# Nanobody substitutions at the interface with a sigma factor domain protein

The target was an RNA polymerase sigma factor 70 region 4 type 2 domain-containing protein from Bacillota.

Target sequence: MGLLQHGETIHPVLDSLCIRTIYNFSYRLSGDRKVAEGVTEEVLLMHLAHQEDDVFLLKHAWEDFLKYDGCLESTGEDRVQQALLALDPELRCAVILRDVLGCSYQEISLILDKSETEVAHLISKGRRGLGKS

Starting nanobody, numbered sequentially along the chain: QVQLVETGGGLVQAGGSLRLSCAASGSTDRVAAMGWFRQAPGKEREFVATIGRIIGSTYYADSVKGRFTISRDNGKNMVYLQMHSLKPEDTAIYYCAAFLSYFRRDVEDVDYWGQGTQVTVSS

The predicted pose of the binder on its target:
Amino acid sequence: MGLLQHGETIHPVLDSLCIRTIYNFSYRLSGDRKVAEGVTEEVLLMHLAHQEDDVFLLKHAWEDFLKYDGCLESTGEDRVQQALLALDPELRCAVILRDVLGCSYQEISLILDKSETEVAHLISKGRRGLGKS
Amino acid sequence: QVQLVETGGGLVQAGGSLRLSCAASGSTDRVAAMGWFRQAPGKEREFVATIGRIIGSTYYADSVKGRFTISRDNGKNMVYLQMHSLKPEDTAIYYCAAFLSYFRRDVEDVDYWGQGTQVTVSS
């Protein structure tokens, strides 16, 4: 339960679903509540300053998460989260975007700055990695 | 194939409110965003608002900011346009629109249109 998800509306332009989705994405990437809160706050501040599409907000969240990679306090709340954290970050992100958030290959291509062919490979490899755990 | 059905249009006095609804059916899992365009008599169809499927980020034309609110249900198959402080210049046919890929908010980027619902604002 992060600061931005404590039931208080942060800004009338953004609803709680938008905040929850950004937080959930960031938490599944990091396994760390403080990182997820920080990434979510930065993304929401960007959106308040500039109206941005979903894809750009997710791209920003991914890029911001990478600033914290290597400094994470990863606790893994459940077996699925632990399995995600065992994947290399790009594999983890691709699987979360596709299988948790329902992003299309085109959307993931824009978020990760990779071709759709590369995205398909990342998703396939990430899924196999989850099956091994 | 995506089908879009608008409801909620009608006559309203200036300063009044209306809520438009758009129900989407068919292959909606690939819809990246949904939104509203409008066409006043003698004018080109123009962008009103969009909402993203994944996060629900919103974007509004300058002419409607602060007066209109776009929203969606949790299933992401229904999109609403809540209109407040309506003016005679808001009189138009309002079209629901769906975008299958990332969008630039132009008429030419829309992949599917609804048939439209008339909104008439009397002075």

All structures and binding outcomes described here were computed, and none was measured.

## The CDR2 loop

The first variant, R53G in CDR2 with R105Y in CDR3, scored below the starting design, which remained the baseline. Binder Arg53 had formed a salt bridge with target Glu107 and a hydrogen bond to the target Gly102 backbone, while binder Arg105 had paired with target Asp53. Removing both charge pairs probably contributed, but the variant could not be placed reliably and neither substitution was isolated.

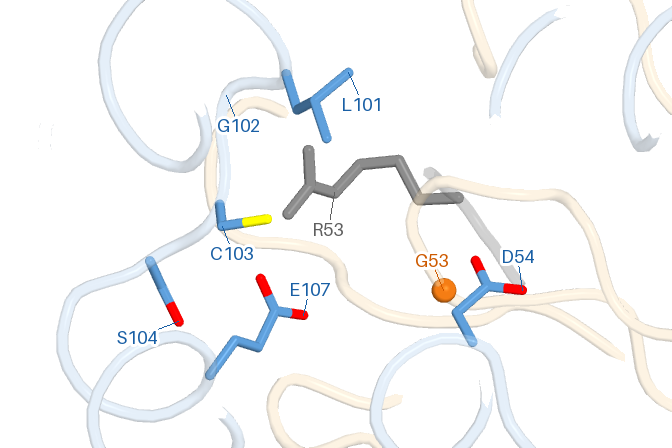
R53G on the earlier pose near target Gly102 and Glu107, with the old side chain gray, the new one orange and target residues blue. Dashes in these pictures mark polar contacts in a single prediction; the text counts only contacts that most of the models share.

G52K decreased predicted affinity and was dropped. Binder Gly52 had only grazed target Asp54. Lysine can pair with aspartate, but no dependable binding mode emerged, suggesting that a long side chain did not fit here.

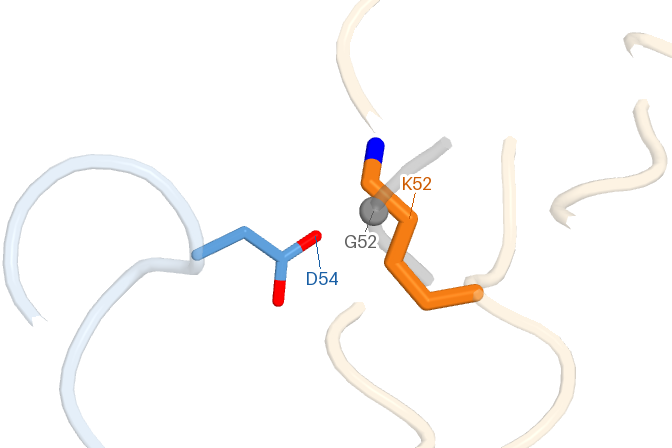
G52K beside target Asp54.

The predicted effect of G56T was negative, leaving the baseline unchanged. The backbone of binder Gly56 had hydrogen-bonded to target Asp54. A branched threonine may have distorted this part of the loop, although the variant's pose was too uncertain to confirm it.

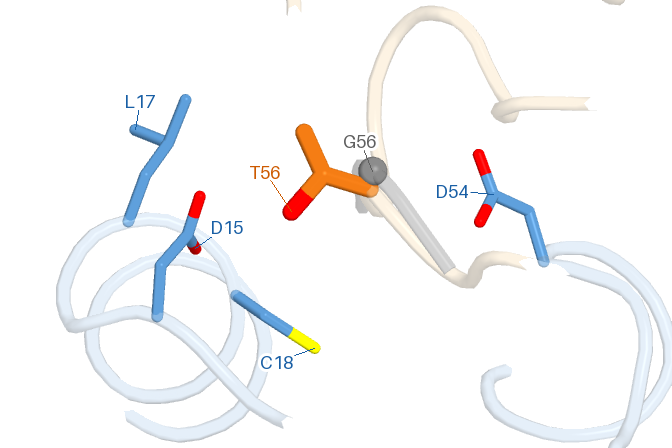
G56T on the earlier pose, with target Asp15, Leu17, Cys18 and Asp54.

## CDR3 and the end of CDR2

F103N in CDR3 increased predicted affinity and was carried forward. Binder Phe103 had rested against target Asp53, whereas Asn103 made no persistent contact at this stage. No new bond explained the gain, though a small polar residue may suit the neighborhood of a carboxylate better than a nonpolar ring.

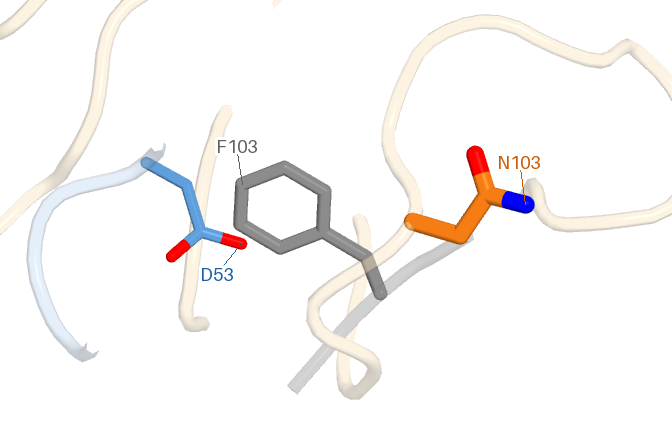
F103N beside target Asp53.

A variant combining V31I in CDR1, T58L in CDR2 and D106S in CDR3 scored above the baseline and replaced it. Binder Thr58 had hydrogen-bonded to the backbone of target Val13. Leucine made a backbone-to-backbone bond there and also packed against target Val13 and Asp15. The pose shifted, bringing binder Phe47 onto target Ile10 and binder Tyr59 onto target Ile10 and Pro12. Binder position 31 had no lasting contact before or after, and Ser106 only brushed target His6. The added nonpolar packing plausibly helped, but no single substitution could be credited.

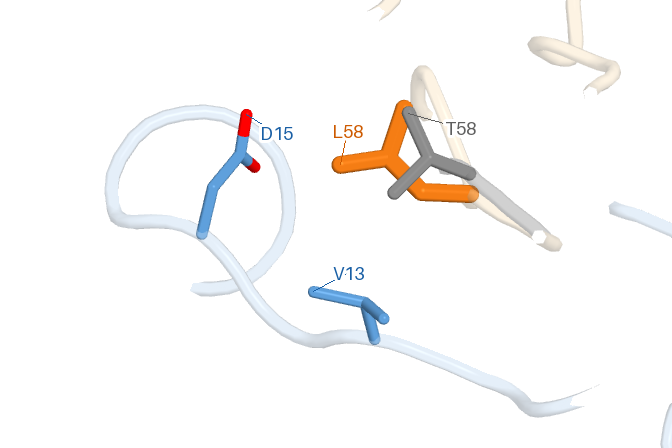
T58L near target Val13 and Asp15, with the old binder laid onto the new pose.

Predicted affinity increased with S101P in CDR3, which joined the baseline. Binder Ser101 had lacked a stable contact, whereas proline lay against Gln106, Glu107 and Leu110 on a target helix. Binder Tyr102 gained a backbone hydrogen bond to target Asp53 but stopped packing against that residue and Leu110, and binder Ile54 lost its packing with target Asp54. Proline may have both covered the helix surface and stiffened the loop.

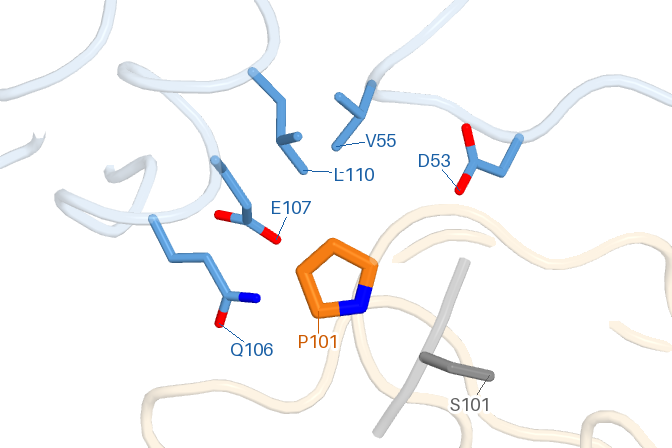
S101P with target Gln106, Glu107 and Leu110.

Together, L58T, Y102F and N103L scored far below the baseline and were discarded. The nanobody adopted a different pose, in which binder position 58 no longer held target Val13 and Asp15, and positions 102 and 103 lost their backbone hydrogen bonds to target Asp53. The ring at binder position 102 also left target Phe56. The new residues made glancing contacts at most, and the rearrangement could not be traced to any one of them.

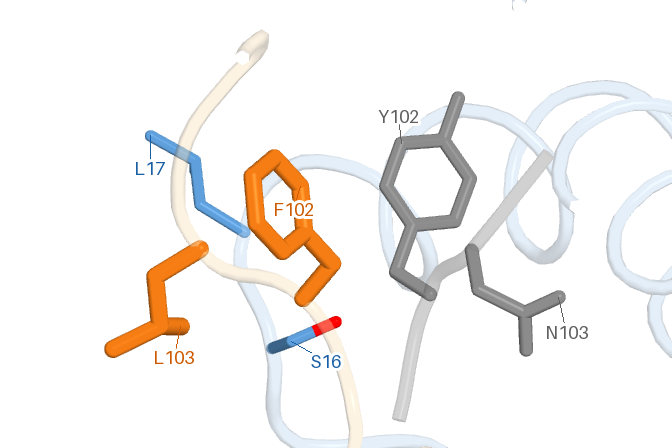
Y102F and N103L near target Ser16 and Leu17, with the old binder laid onto the new pose.

## CDR2 and its neighbors around target Asp54

I55M with Y59W was expected to hurt binding, and the pair was not kept. Binder Met55 retained isoleucine's contacts, added target Thr21 and made a backbone bond with target Cys18. Binder Trp59 still packed broadly but lacked tyrosine's hydrogen bonds to target His47 and the backbones of His50 and Glu52. Binder Arg53, Ile54 and Gly56 also lost backbone bonds to target Asp54. These polar losses apparently outweighed the gains, which included a salt bridge from binder Arg30 to target Glu116.

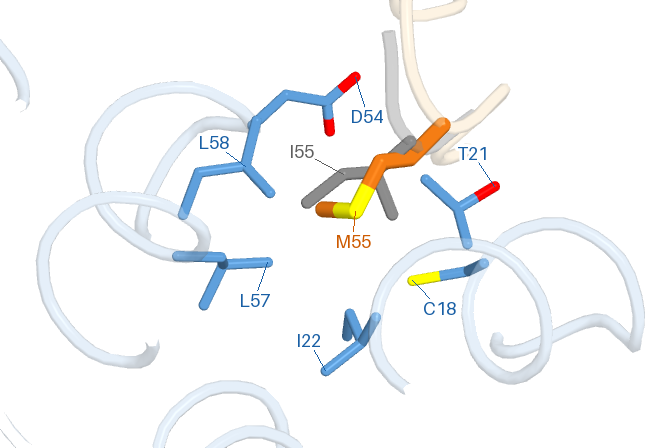
I55M among target Cys18, Thr21, Ile22, Asp54, Leu57 and Leu58.

The combination of G52S, L58Y and Y102L sharply decreased predicted affinity and was set aside. Binder Ser52 gained a hydrogen bond to target Asp54, but the backbones of binder Arg53 and Gly56 lost theirs. Binder Tyr58 bonded to target Asp15 while giving up leucine's hold on target Val13, and binder Phe47 left target Ile10. Binder Leu102 preserved tyrosine's contacts and reached target Leu110. The new hydrogen bonds seemed a poor exchange for the lost backbone bonds and packing.

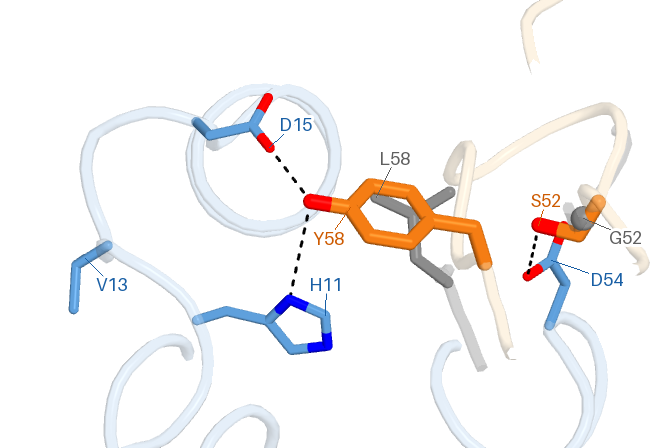
L58Y and G52S with target His11, Val13, Asp15 and Asp54.

## CDR3 near target Gln51 to Asp53

R105A left predicted affinity essentially unchanged, so the baseline stood. Binder Arg105 had by now been hydrogen-bonded to the backbones of target Gln51 and Glu52. Alanine kept only the packing against Gln51, which suggested that those bonds contributed little net benefit.

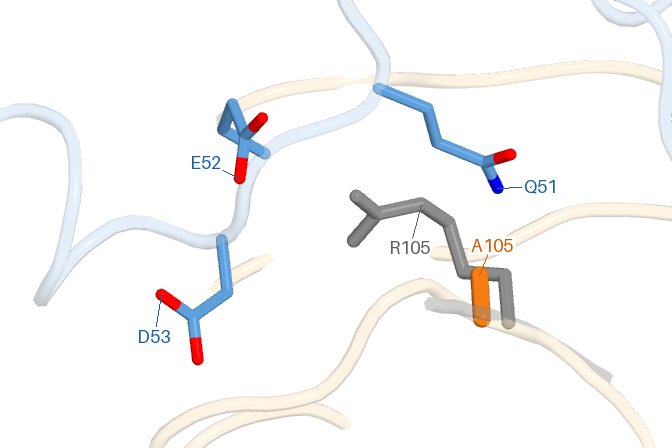
R105A beside target Gln51, Glu52 and Asp53.

For L100G with R105W the predicted effect was positive, and both were retained. Binder Trp105 traded arginine's contacts for packing against target Ile10 and Asp53. Binder Leu100 had made no consistent contact, and glycine only skimmed target Asp53. Elsewhere, binder Tyr59 gained packing with target Glu52, binder Tyr102 returned to target Leu110, and binder Asn103 added a hydrogen bond to target Asp53. The large indole may have covered surface that neither arginine nor alanine did, although a more flexible loop at Gly100 could also have contributed.

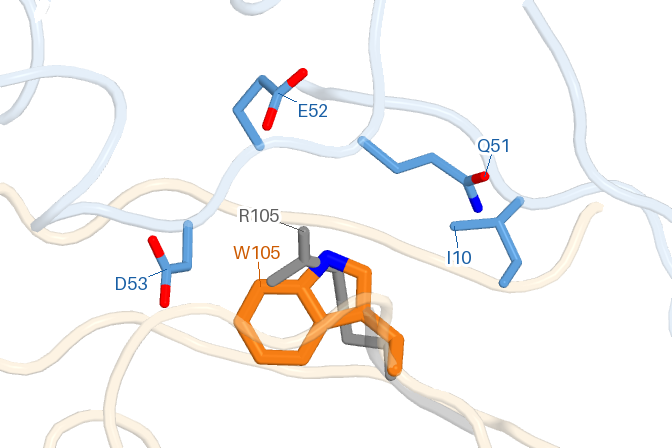
R105W with target Ile10, Gln51, Glu52 and Asp53.

## Nonpolar and aromatic positions in CDR2 and CDR3

I54S scored below the baseline and was not adopted. Binder Ile54 had nestled against target Asp54, Leu58, Leu101 and Cys103. Serine kept the backbone bond to Asp54 but none of that packing, and binder Asn103 lost a hydrogen bond to target Asp53. Serine was probably too small and polar for this largely hydrophobic patch.

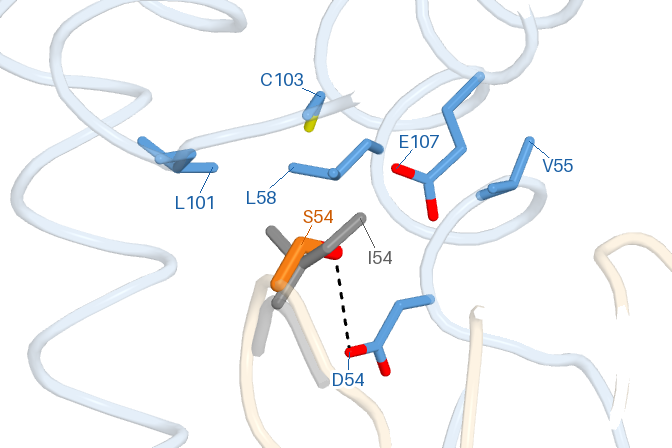
I54S facing target Asp54, Leu58, Leu101 and Cys103.

With Y59K, predicted affinity decreased, so tyrosine stayed. Binder Tyr59 had spanned target Ile10, Pro12, His47, Gln51 and Glu52 while hydrogen-bonding to His47 and the nearby backbone. Lysine touched only Gln51, and binder Phe47 and Ile54 lost contact with target Ile10 and Leu58, respectively. A flexible charged chain apparently could not replace a flat ring tipped with a hydroxyl.

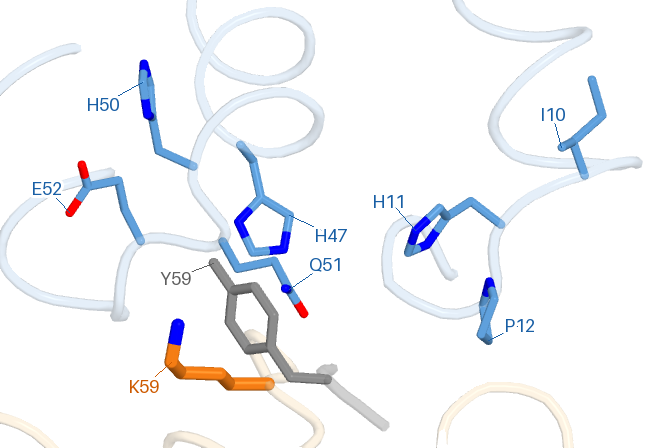
Y59K among target Ile10, Pro12, His47, His50, Gln51 and Glu52.

A variant carrying L58T, P101T and W105R had a strongly negative predicted effect and was dropped. In a shifted pose, binder Thr58 no longer engaged target Val13 and Asp15. Binder Thr101 hydrogen-bonded to and packed against target Gln106, but lacked proline's contacts with target Val55, Glu107 and Leu110. Target Ile10 lost its packing with binder positions 47, 59 and 105. Weakening several nonpolar contacts at once probably explained the size of the decrease.

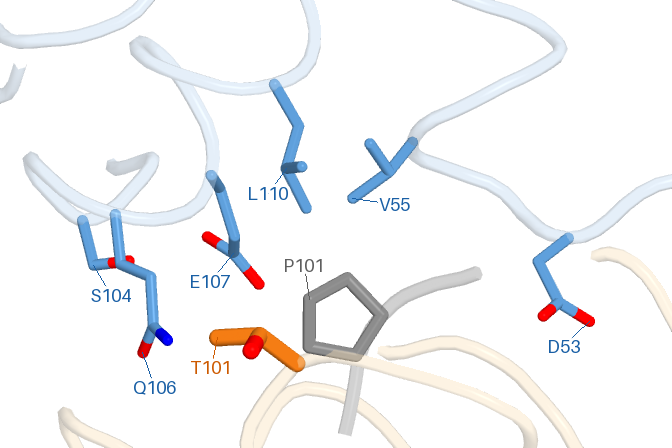
P101T near target Val55, Gln106, Glu107 and Leu110.

Y59R with Y102K was expected to hurt binding and did not enter the baseline. Binder Arg59 held only target Gln51, by packing and a hydrogen bond to its backbone. Binder Lys102 scarcely reached target Leu110 and lost tyrosine's contacts with target Asp53, Val55 and Phe56. The pose shifted, and new contacts at binder positions 57, 58 and 60 apparently did not compensate. Despite the acidic target residues nearby, positive charges seemed a poor replacement for the two rings.

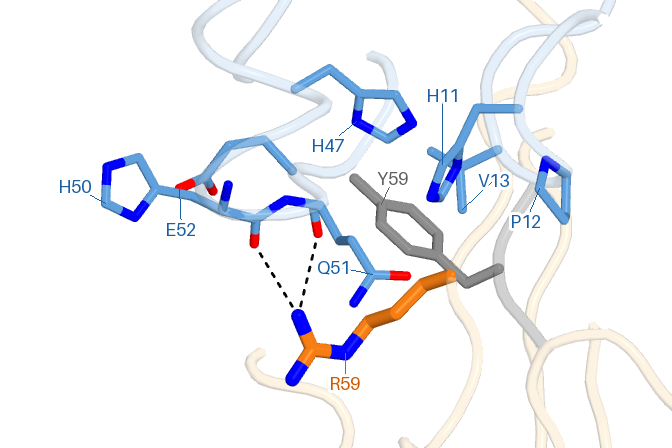
Y59R with target Pro12, His47, His50, Gln51 and Glu52.

## The interface as a whole

The best design carried V31I, T58L, L100G, S101P, F103N, R105W and D106S. It scored far above the starting nanobody, and its interface was predicted with confidence.

Final sequence: QVQLVETGGGLVQAGGSLRLSCAASGSTDRIAAMGWFRQAPGKEREFVATIGRIIGSLYYADSVKGRFTISRDNGKNMVYLQMHSLKPEDTAIYYCAAFGPYNRWSVEDVDYWGQGTQVTVSS

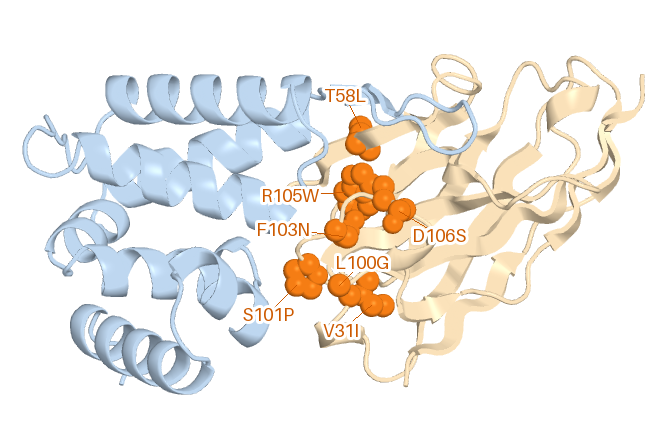
The final complex, with the target pale blue, the binder pale orange and side chains that differ from the start as orange spheres.

The predictions favored a CDR2 whose backbone, from binder Arg53 to Ser57, hydrogen-bonded to target Asp54, with glycines kept at 52 and 56 and Arg53 paired with target Glu107. They favored aliphatic side chains around this center: binder Ile54 on target Leu58, Leu101 and Cys103, binder Ile55 on target Cys18, Ile22 and Leu57, and binder Leu58 on target Val13. Tyrosine was preferred at binder position 59, where it supplied both packing and hydrogen bonds.

In CDR3, the predictions favored proline at 101 against the target helix, tyrosine at 102, a small polar asparagine at 103, and tryptophan at 105 together with glycine at 100. The preferences at binder positions 53, 55, 58, 100, 102 and 105 rested on combined substitutions and were less certain. The predictions argued against enlarging the CDR2 glycines, placing a small polar residue at 54, putting a positive charge at 59, or trading established backbone bonds and nonpolar packing for isolated new hydrogen bonds.